Substitutions in a minibinder against a Barstar family protein

The target was a Barstar family protein, with this sequence: MWAPYDSQGRAAWLDLTTRAWRVPTPRPDRSGGEYHLDGRFVTDVPGLHCAIAEALLGPGRYFGREWNAFKDCLCGGFGVAPPFTLTWHDSEVAHRALADVVEDPEGQLSYFEEIVQLLERRGVTVVLR

The starting minibinder had this sequence: SKEEKEREKELKRKAEQLYEVLVEVEEDLIRKGLDSLIDSLAKAWFKIMTIIMKEENFKDEKIERRIKKLKKRYKKLL

Folding the sequences together gives this model.
Amino acid sequence: MWAPYDSQGRAAWLDLTTRAWRVPTPRPDRSGGEYHLDGRFVTDVPGLHCAIAEALLGPGRYFGREWNAFKDCLCGGFGVAPPFTLTWHDSEVAHRALADVVEDPEGQLSYFEEIVQLLERRGVTVVLR
Amino acid sequence: SKEEKEREKELKRKAEQLYEVLVEVEEDLIRKGLDSLIDSLAKAWFKIMTIIMKEENFKDEKIERRIKKLKKRYKKLL
Repeated sequence: MWAPYDSQGRAAWLDLTTRAWRVPTPRPDRSGGEYHLDGRFVTDVPGLHCAIAEALLGPGRYFGREWNAFKDCLCGGFGVAPPFTLTWHDSEVAHRALADVVEDPEGQLSYFEEIVQLLERRGVTVVLR
Repeated sequence: SKEEKEREKELKRKAEQLYEVLVEVEEDLIRKGLDSLIDSLAKAWFKIMTIIMKEENFKDEKIERRIKKLKKRYKKLL
């Protein structure tokens, strides 16, 4: 659904999913699962967050629209919490596309690399394919 | 049971929210000059919401009528 859009369309999709789901649910999170991310269309930051939510929770769901919200979702309350395994298929697409995108301008890592590092620090096993 | 009735009420409220959230985003898109995105986003959103409602095993005649009214609204905008 989100993949054919440019960055503005993908951001609008994230606005829909954010408004729909940003309030934490009282239901327990799932842990210990295995998830698969289709990386073929992860060509920008909005696309990365769309793809992560789709991989973990399914289409039309929410797992943060930007860095800080994504960090918060990993703390729990949004349906999935570490530990879990994430297999990121075609991860080189995002690695290349986001190579010049930075979250921390004083850091050494690209946005893609920071997302992977954060996941691993929070107990996610990331398998890059 | 009481727990099942509480879950059903929560799902009904969520289902109503999901379809109305599009109206909020439509207003924002118009303000940003991005109204060309509205028709395609509405089609995609209704398709996803149908999938989510099926996954939650949620059916309610009043909610289905409300969903139909919202779809009619956006069909006329198409």

All structures and binding effects described here came from computed models of the complex, and none was measured.

Step 1. The pair p.Asp28Tyr/p.Leu29Phe was predicted to be very harmful and was dropped. Binder Asp28 had formed a salt bridge with target Arg19 while lying near the like-charged target Asp15, and binder Leu29 had grazed target Ala12. The variant could not be placed reliably on the target. Losing the bridge or crowding two aromatic rings into this part of the first helix may have been responsible.

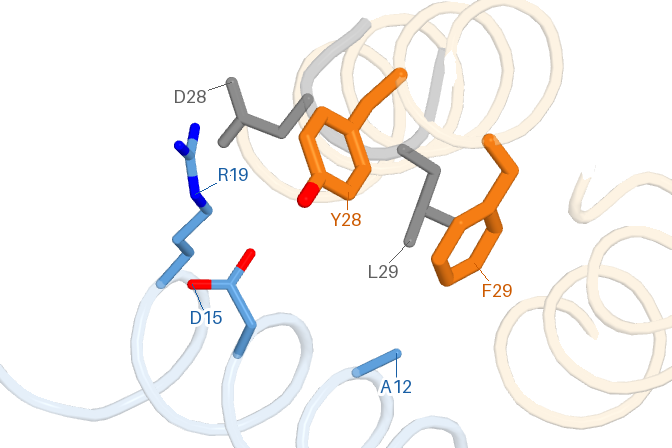
The p.Asp28Tyr/p.Leu29Phe site, with old side chains in gray, new ones in orange, and target Ala12, Asp15 and Arg19 in blue. In every panel, a dashed line is a polar contact in that particular model; the text follows the consensus of the predictions, so the two can differ.

Step 2. With p.Ala44Asn/p.Ile52Pro, predicted binding was greatly reduced, so the starting design remained the parent sequence. In the binder's second helix, Ala44 had rested against target Met1 and Trp13, and Ile52 against target Trp21 and Arg61. No trustworthy complex emerged. Proline interrupts helical hydrogen bonding, making it a natural suspect, although Asn44 was not tested separately.

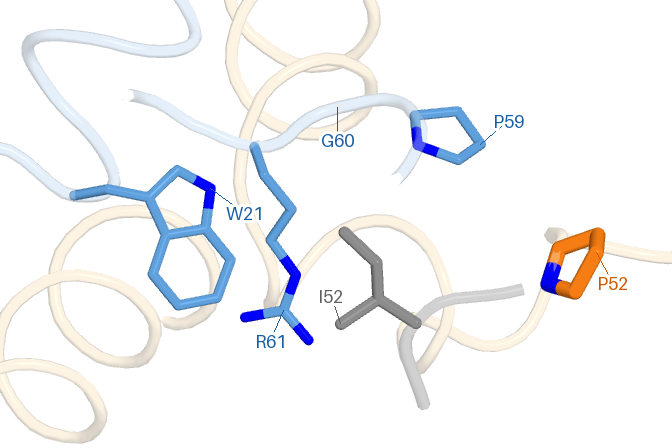
The p.Ile52Pro site with target Trp21, Pro59, Gly60 and Arg61, the variant overlaid on the earlier design's pose.

Step 3. On its own, p.Ala44Leu was predicted to be strongly harmful and was rejected. The binding arrangement became uncertain, leaving no new contacts to interpret. The space that binder Ala44 occupied beside target Met1 and Trp13 probably could not take a bulky, branched hydrocarbon, even though both neighbors were hydrophobic.

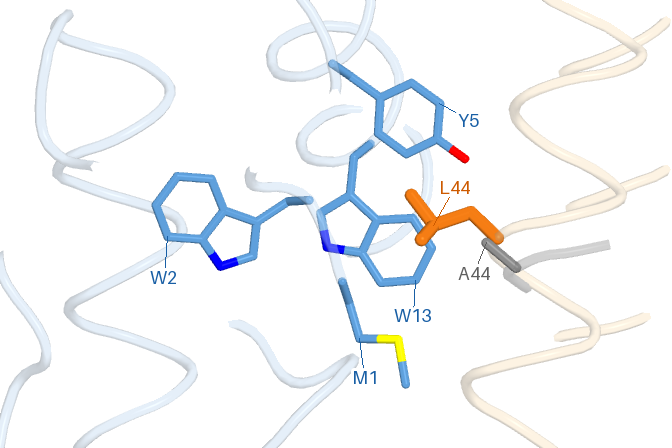
A view of p.Ala44Leu among target Met1, Trp2, Tyr5 and Trp13.

Step 4. Combining p.Lys14Ser/p.Leu22Glu sharply reduced predicted binding, and neither substitution was kept. Binder Lys14 had hydrogen-bonded to the backbone of target Ala20 and leaned on target Trp21, while binder Leu22 had touched target Leu16. The variant had no dependable placement. Serine may have been too short to stand in for lysine, and glutamate may have been costly beside a nonpolar surface.

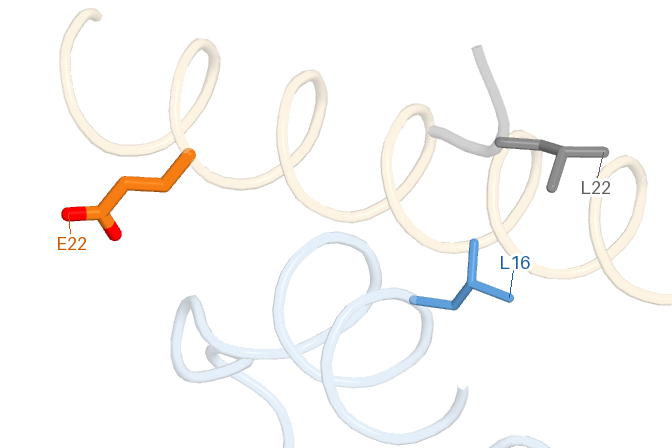
The p.Leu22Glu site beside target Leu16, with the variant superimposed on the earlier design's pose.

Step 5. The charge reversal p.Glu24Lys was predicted to be helpful and entered the parent sequence. Binder Glu24 had made a salt bridge with target Arg19, whereas the lysine only brushed that residue. These contacts did not explain the gain, but the result showed that a salt bridge in a model can be dispensable.

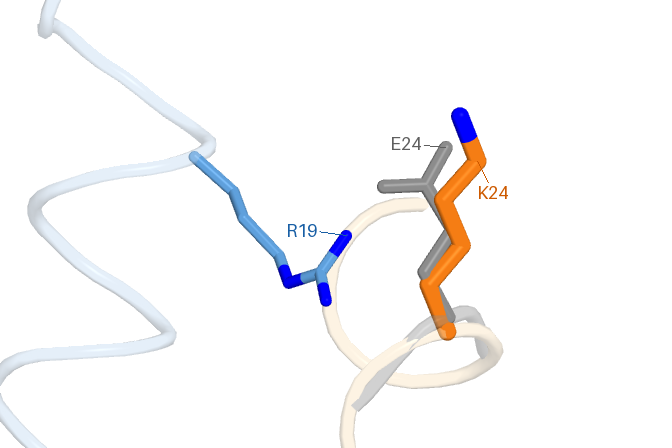
A view of p.Glu24Lys next to target Arg19.

Step 6. After p.Ala44Asp/p.Ile52Phe, predicted binding was greatly improved, and both substitutions were carried forward. Binder Asp44 kept the contacts with target Met1 and Trp13 and added a hydrogen bond to target Tyr5. Binder Phe52 lay against target Trp21, without isoleucine's contact with target Arg61. Elsewhere, binder Leu41 gained target Ala12, while the binder lost its Leu22 contact with target Leu16, a Ser40 hydrogen bond to target Tyr5 and its Glu56 salt bridge with target Arg61. A short hydrogen-bond acceptor at 44 and a broader nonpolar face at 52 could each have helped, but their effects could not be separated.

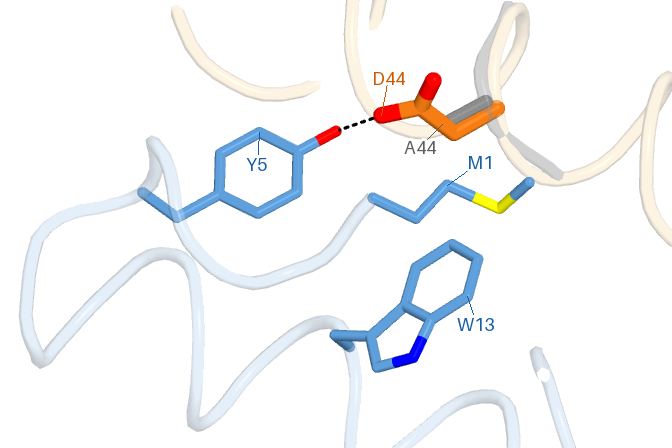
The p.Ala44Asp site with target Met1, Tyr5 and Trp13.

Step 7. The pair p.Leu41Ile/p.Asp44Val was predicted to be severely harmful and was discarded. Binder Leu41 had nestled among target Tyr5, Ala12, Trp13 and Leu16, but the variant gave no convincing complex. Valine could not reproduce the side-chain hydrogen bonding available to binder Asp44. Both new residues also branch at the beta carbon, which may have suited this snug stretch of helix poorly.

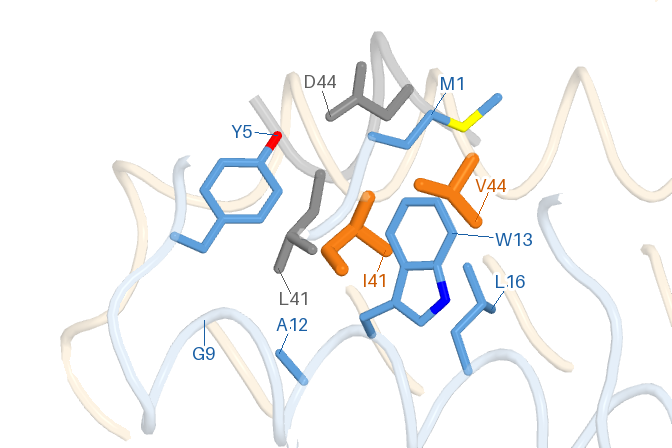
A view of p.Leu41Ile/p.Asp44Val with target Met1, Tyr5, Gly9, Ala12, Trp13 and Leu16.

Step 8. Introducing p.Leu29Glu reduced predicted binding drastically, so the parent sequence stood. Binder Leu29 had made only marginal contact with target Ala12, too little to explain why the variant lacked a reliable binding mode. Repulsion from nearby target Asp15 was one possibility, and weaker packing within the binder was another.

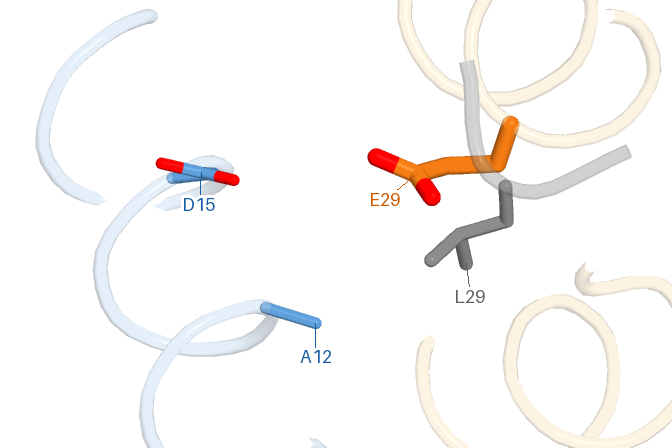
The p.Leu29Glu site near target Ala12 and Asp15.

Step 9. The loop substitution p.Lys59Pro was predicted to be very helpful and joined the parent sequence. Neither residue at binder position 59 made a lasting contact with the target, yet the interface shifted. Binder Lys14 and Gln17 gave up their hydrogen bonds to the backbone of target Ala20 and Arg19, respectively, and both settled against target Val23. Binder Lys14 also left target Trp21 and hydrogen-bonded to target Thr25. Proline restricts the backbone, so it may have acted indirectly by favoring a binder shape that met this target loop.

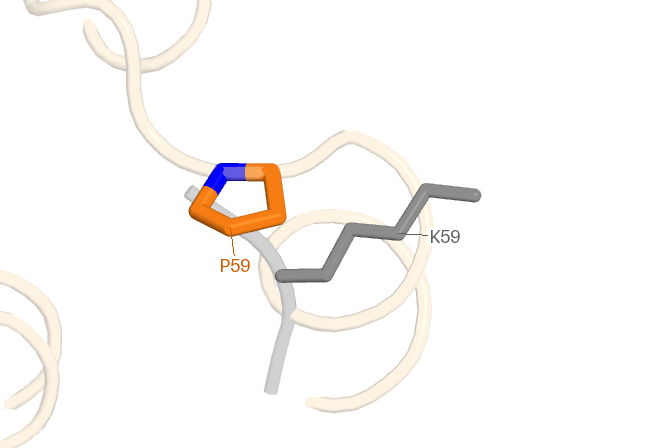
The p.Lys59Pro site, with the old binder overlaid on the new pose and no target residue close enough to draw.

Step 10. With p.Leu37Phe/p.Ile51Arg, predicted binding was essentially unchanged, and the pair was not adopted. Binder Phe37 kept leucine's contacts with target Gln8 and Gly9 and reached target Tyr5 and Ala12, but binder Leu41 lost those same two partners. Binder Arg51 rested on target Pro59, where isoleucine had only skimmed target Met1 and Pro59. The larger ring seemed mainly to take over packing that a neighbor had already supplied.

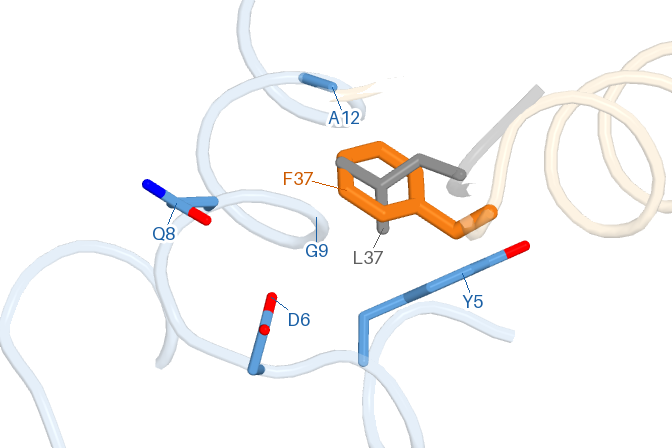
A view of p.Leu37Phe with target Tyr5, Asp6, Gln8, Gly9 and Ala12.

Step 11. The substitution p.Val21Ile was predicted to be harmless but offered no clear gain, so valine stayed. Either side chain contacted target Leu16, Arg19 and Ala20, although binder Ser40 lost its packing against target Tyr5 in the variant. The site apparently had room for an extra carbon without rewarding it.

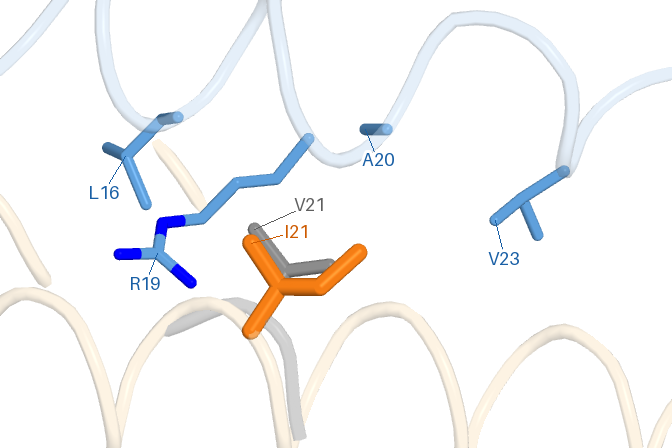
The p.Val21Ile site among target Leu16, Arg19, Ala20 and Val23.

Step 12. For p.Val25Tyr, predicted binding was reduced, and the variant was set aside. Binder Val25 had touched target Asp15 and Leu16. Tyrosine kept both, reached target Ala12 and Arg19, and hydrogen-bonded to target Asp15 and the Ala12 backbone. Farther away, binder Leu18 and Phe52 picked up target Trp21, while binder Lys14 and Gln17 lost their hold on the target loop at Val23 and Thr25. The large ring may have shifted the binder, trading the loop contacts for local ones.

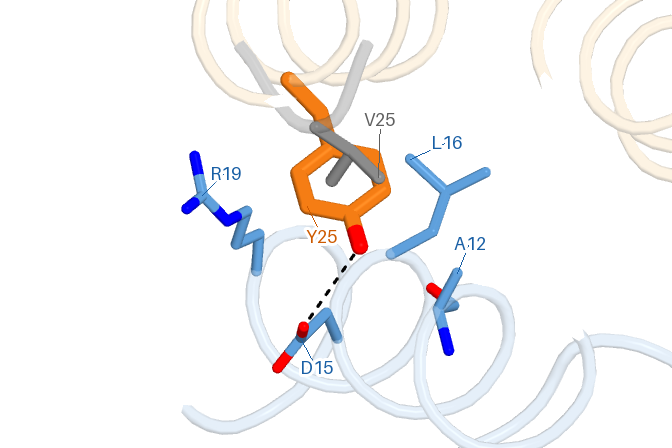
A view of p.Val25Tyr with target Ala12, Asp15, Leu16 and Arg19.

Step 13. Together, p.Leu37Ala/p.Glu56Ile were predicted to be highly harmful and were not retained. Binder Leu37 had covered target Gln8 and Gly9, and binder Glu56 had lain against target Thr25, hydrogen-bonding to its side chain and backbone. Neither replacement kept a consistent target contact. The bond from binder Lys14 to target Thr25 and the packing of binder Ser40 against target Tyr5 also disappeared. Both ends of the interface were probably loosened, in unknown proportions.

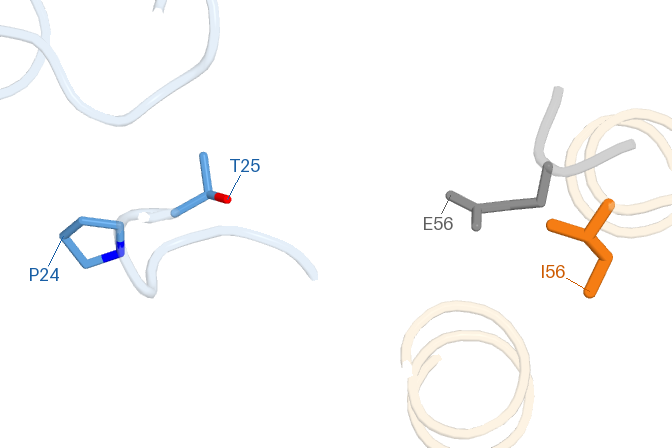
The p.Glu56Ile site beside target Pro24 and Thr25.

Step 14. The pair p.Leu37Gln/p.Glu55Gln left predicted binding much reduced and was rejected. Binder Gln37 exchanged nonpolar packing for hydrogen bonds to target Asp6 and the backbone of target Gly9. Binder Glu55 had formed salt bridges with target Arg27 and Arg61, whereas neutral glutamine only hydrogen-bonded to the latter. Binder Phe52 regained target Trp21, and binder Lys14 and Gln17 again released the target loop. The new hydrogen bonds apparently could not repay the lost packing, charge pairing or both.

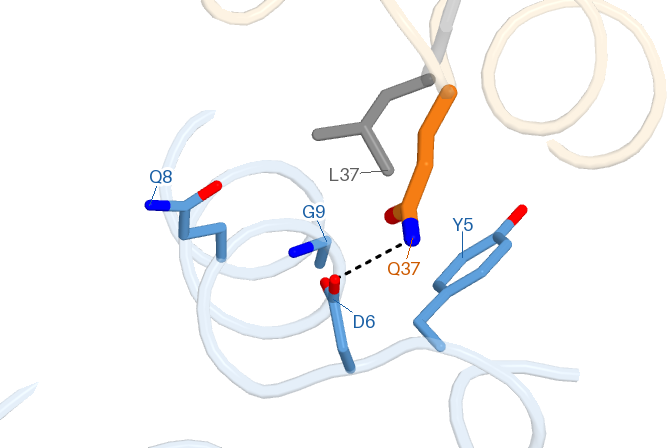
A view of p.Leu37Gln with target Tyr5, Asp6, Gln8 and Gly9.

Step 15. After p.Ile51Leu, predicted binding was about the same, and the parent sequence kept isoleucine. Binder Leu51 sat against target Pro59, replacing glancing contacts with target Met1 and Pro59. Along with the arginine in step 10, this suggested a tolerant position at the edge of the interface.

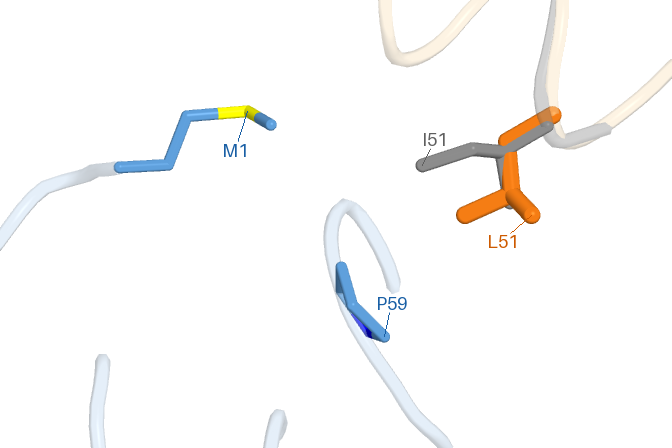
The p.Ile51Leu site near target Met1 and Pro59.

Step 16. The combination p.Leu22Val/p.Phe52Lys was predicted to be very harmful and was dropped. Binder Val22 made firmer contact with target Leu16 than leucine had. In the parent sequence, binder Phe52 by now lay against target Pro24, Gly60 and Arg61. Lysine instead touched target Trp21 and Arg61, bringing its positive charge close to the arginine's, and the contacts of binder Lys14 and Gln17 with the target loop vanished. Repulsion and loss of the ring were plausible causes, though valine could have contributed.

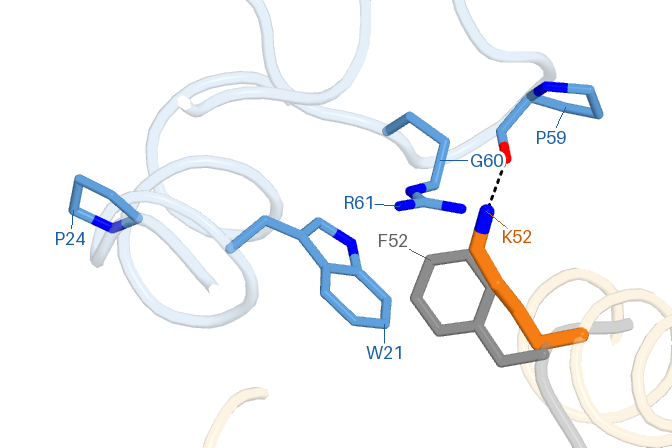
A view of p.Phe52Lys with target Trp21, Pro24, Pro59, Gly60 and Arg61.

Step 17. Jointly, p.Leu29Ala/p.Leu34Ile were predicted to be harmless, with no advantage to carry forward. Binder Ala29 lost the contact that leucine now made with target Ala12, while binder Ile34, in a loop, preserved the one with target Gln8. Binder Val25 picked up target Ala12, perhaps compensating, and binder Leu41 lost target Trp13. Leucine thus appeared dispensable at 29, which pointed to the incoming glutamate as the problem in step 8.

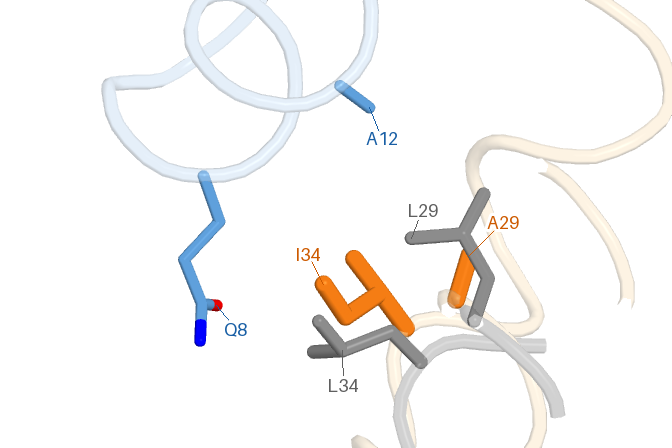
The p.Leu29Ala/p.Leu34Ile sites with target Gln8 and Ala12.

Step 18. With p.Leu41Lys, predicted binding was steeply reduced, so leucine was retained. It had filled a largely nonpolar patch formed by target Tyr5, Ala12, Trp13 and Leu16, and the variant could not be positioned with any certainty. Burying a charge there without an acidic partner was the likely penalty.

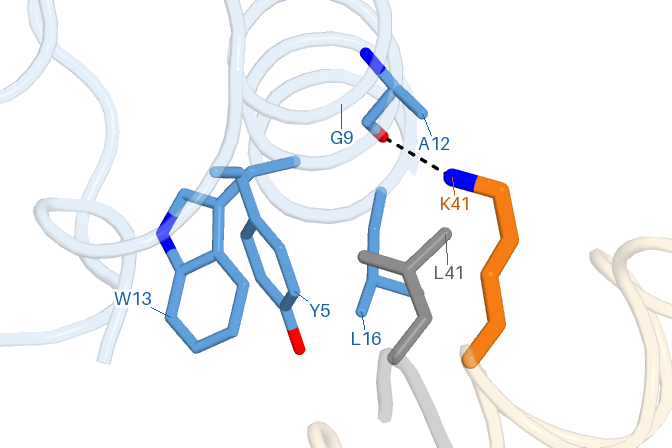
A view of p.Leu41Lys among target Tyr5, Gly9, Ala12, Trp13 and Leu16.

The best design overall carried p.Glu24Lys/p.Ala44Asp/p.Ile52Phe/p.Lys59Pro, and its predicted binding was greatly improved over the start, with a confidently modelled interface. Its sequence was: SKEEKEREKELKRKAEQLYEVLVKVEEDLIRKGLDSLIDSLAKDWFKIMTIFMKEENFPDEKIERRIKKLKKRYKKLL

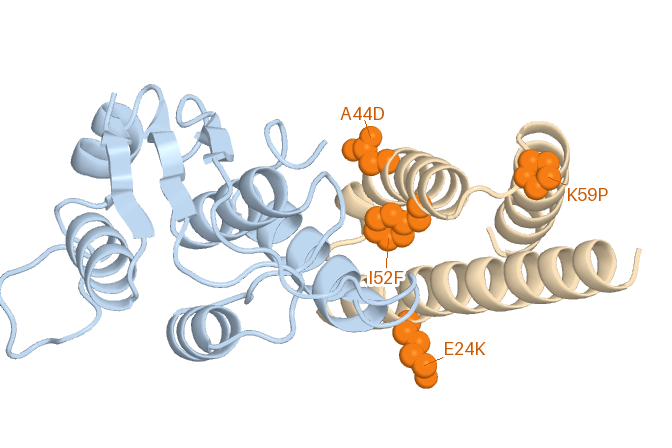
The whole final complex, with the target in pale blue, the binder in pale orange and the side chains that differ from the start as orange spheres.

For this target, the predictions favored a nonpolar binder face against the helical stretch from target Gln8 to Ala20. Binder Val21, Val25, Leu37, Leu41 and Trp45 supplied that face, and binder Ile48 extended it toward target Met1, Pro59 and Gly60, although positions 45 and 48 were never varied. Binder position 44 suited a small residue or a short acceptor for target Tyr5, with aspartate favored in combination with phenylalanine at 52. Around the target's loops, the favored arrangement had binder Lys14 and Gln17 against target Val23, binder Lys14 and Glu56 hydrogen-bonded to target Thr25, and an acidic binder residue at 55 paired with target Arg27 and Arg61. Binder Lys24 and Pro59 were also preferred despite little or no direct contact.

On the binder, the predictions argued against lysine at 41, glutamate at 29, leucine at 44 and tyrosine at 25. Less certainly, because the evidence came from pairs, they disfavored proline or lysine at 52, a small or polar residue at 37, and removal of the acids at 28, 55 or 56. Above all, they favored keeping the nonpolar center and the contacts with target Val23 and Thr25 intact together, since extra local contacts did not rescue predicted binding in variants that let go of that loop.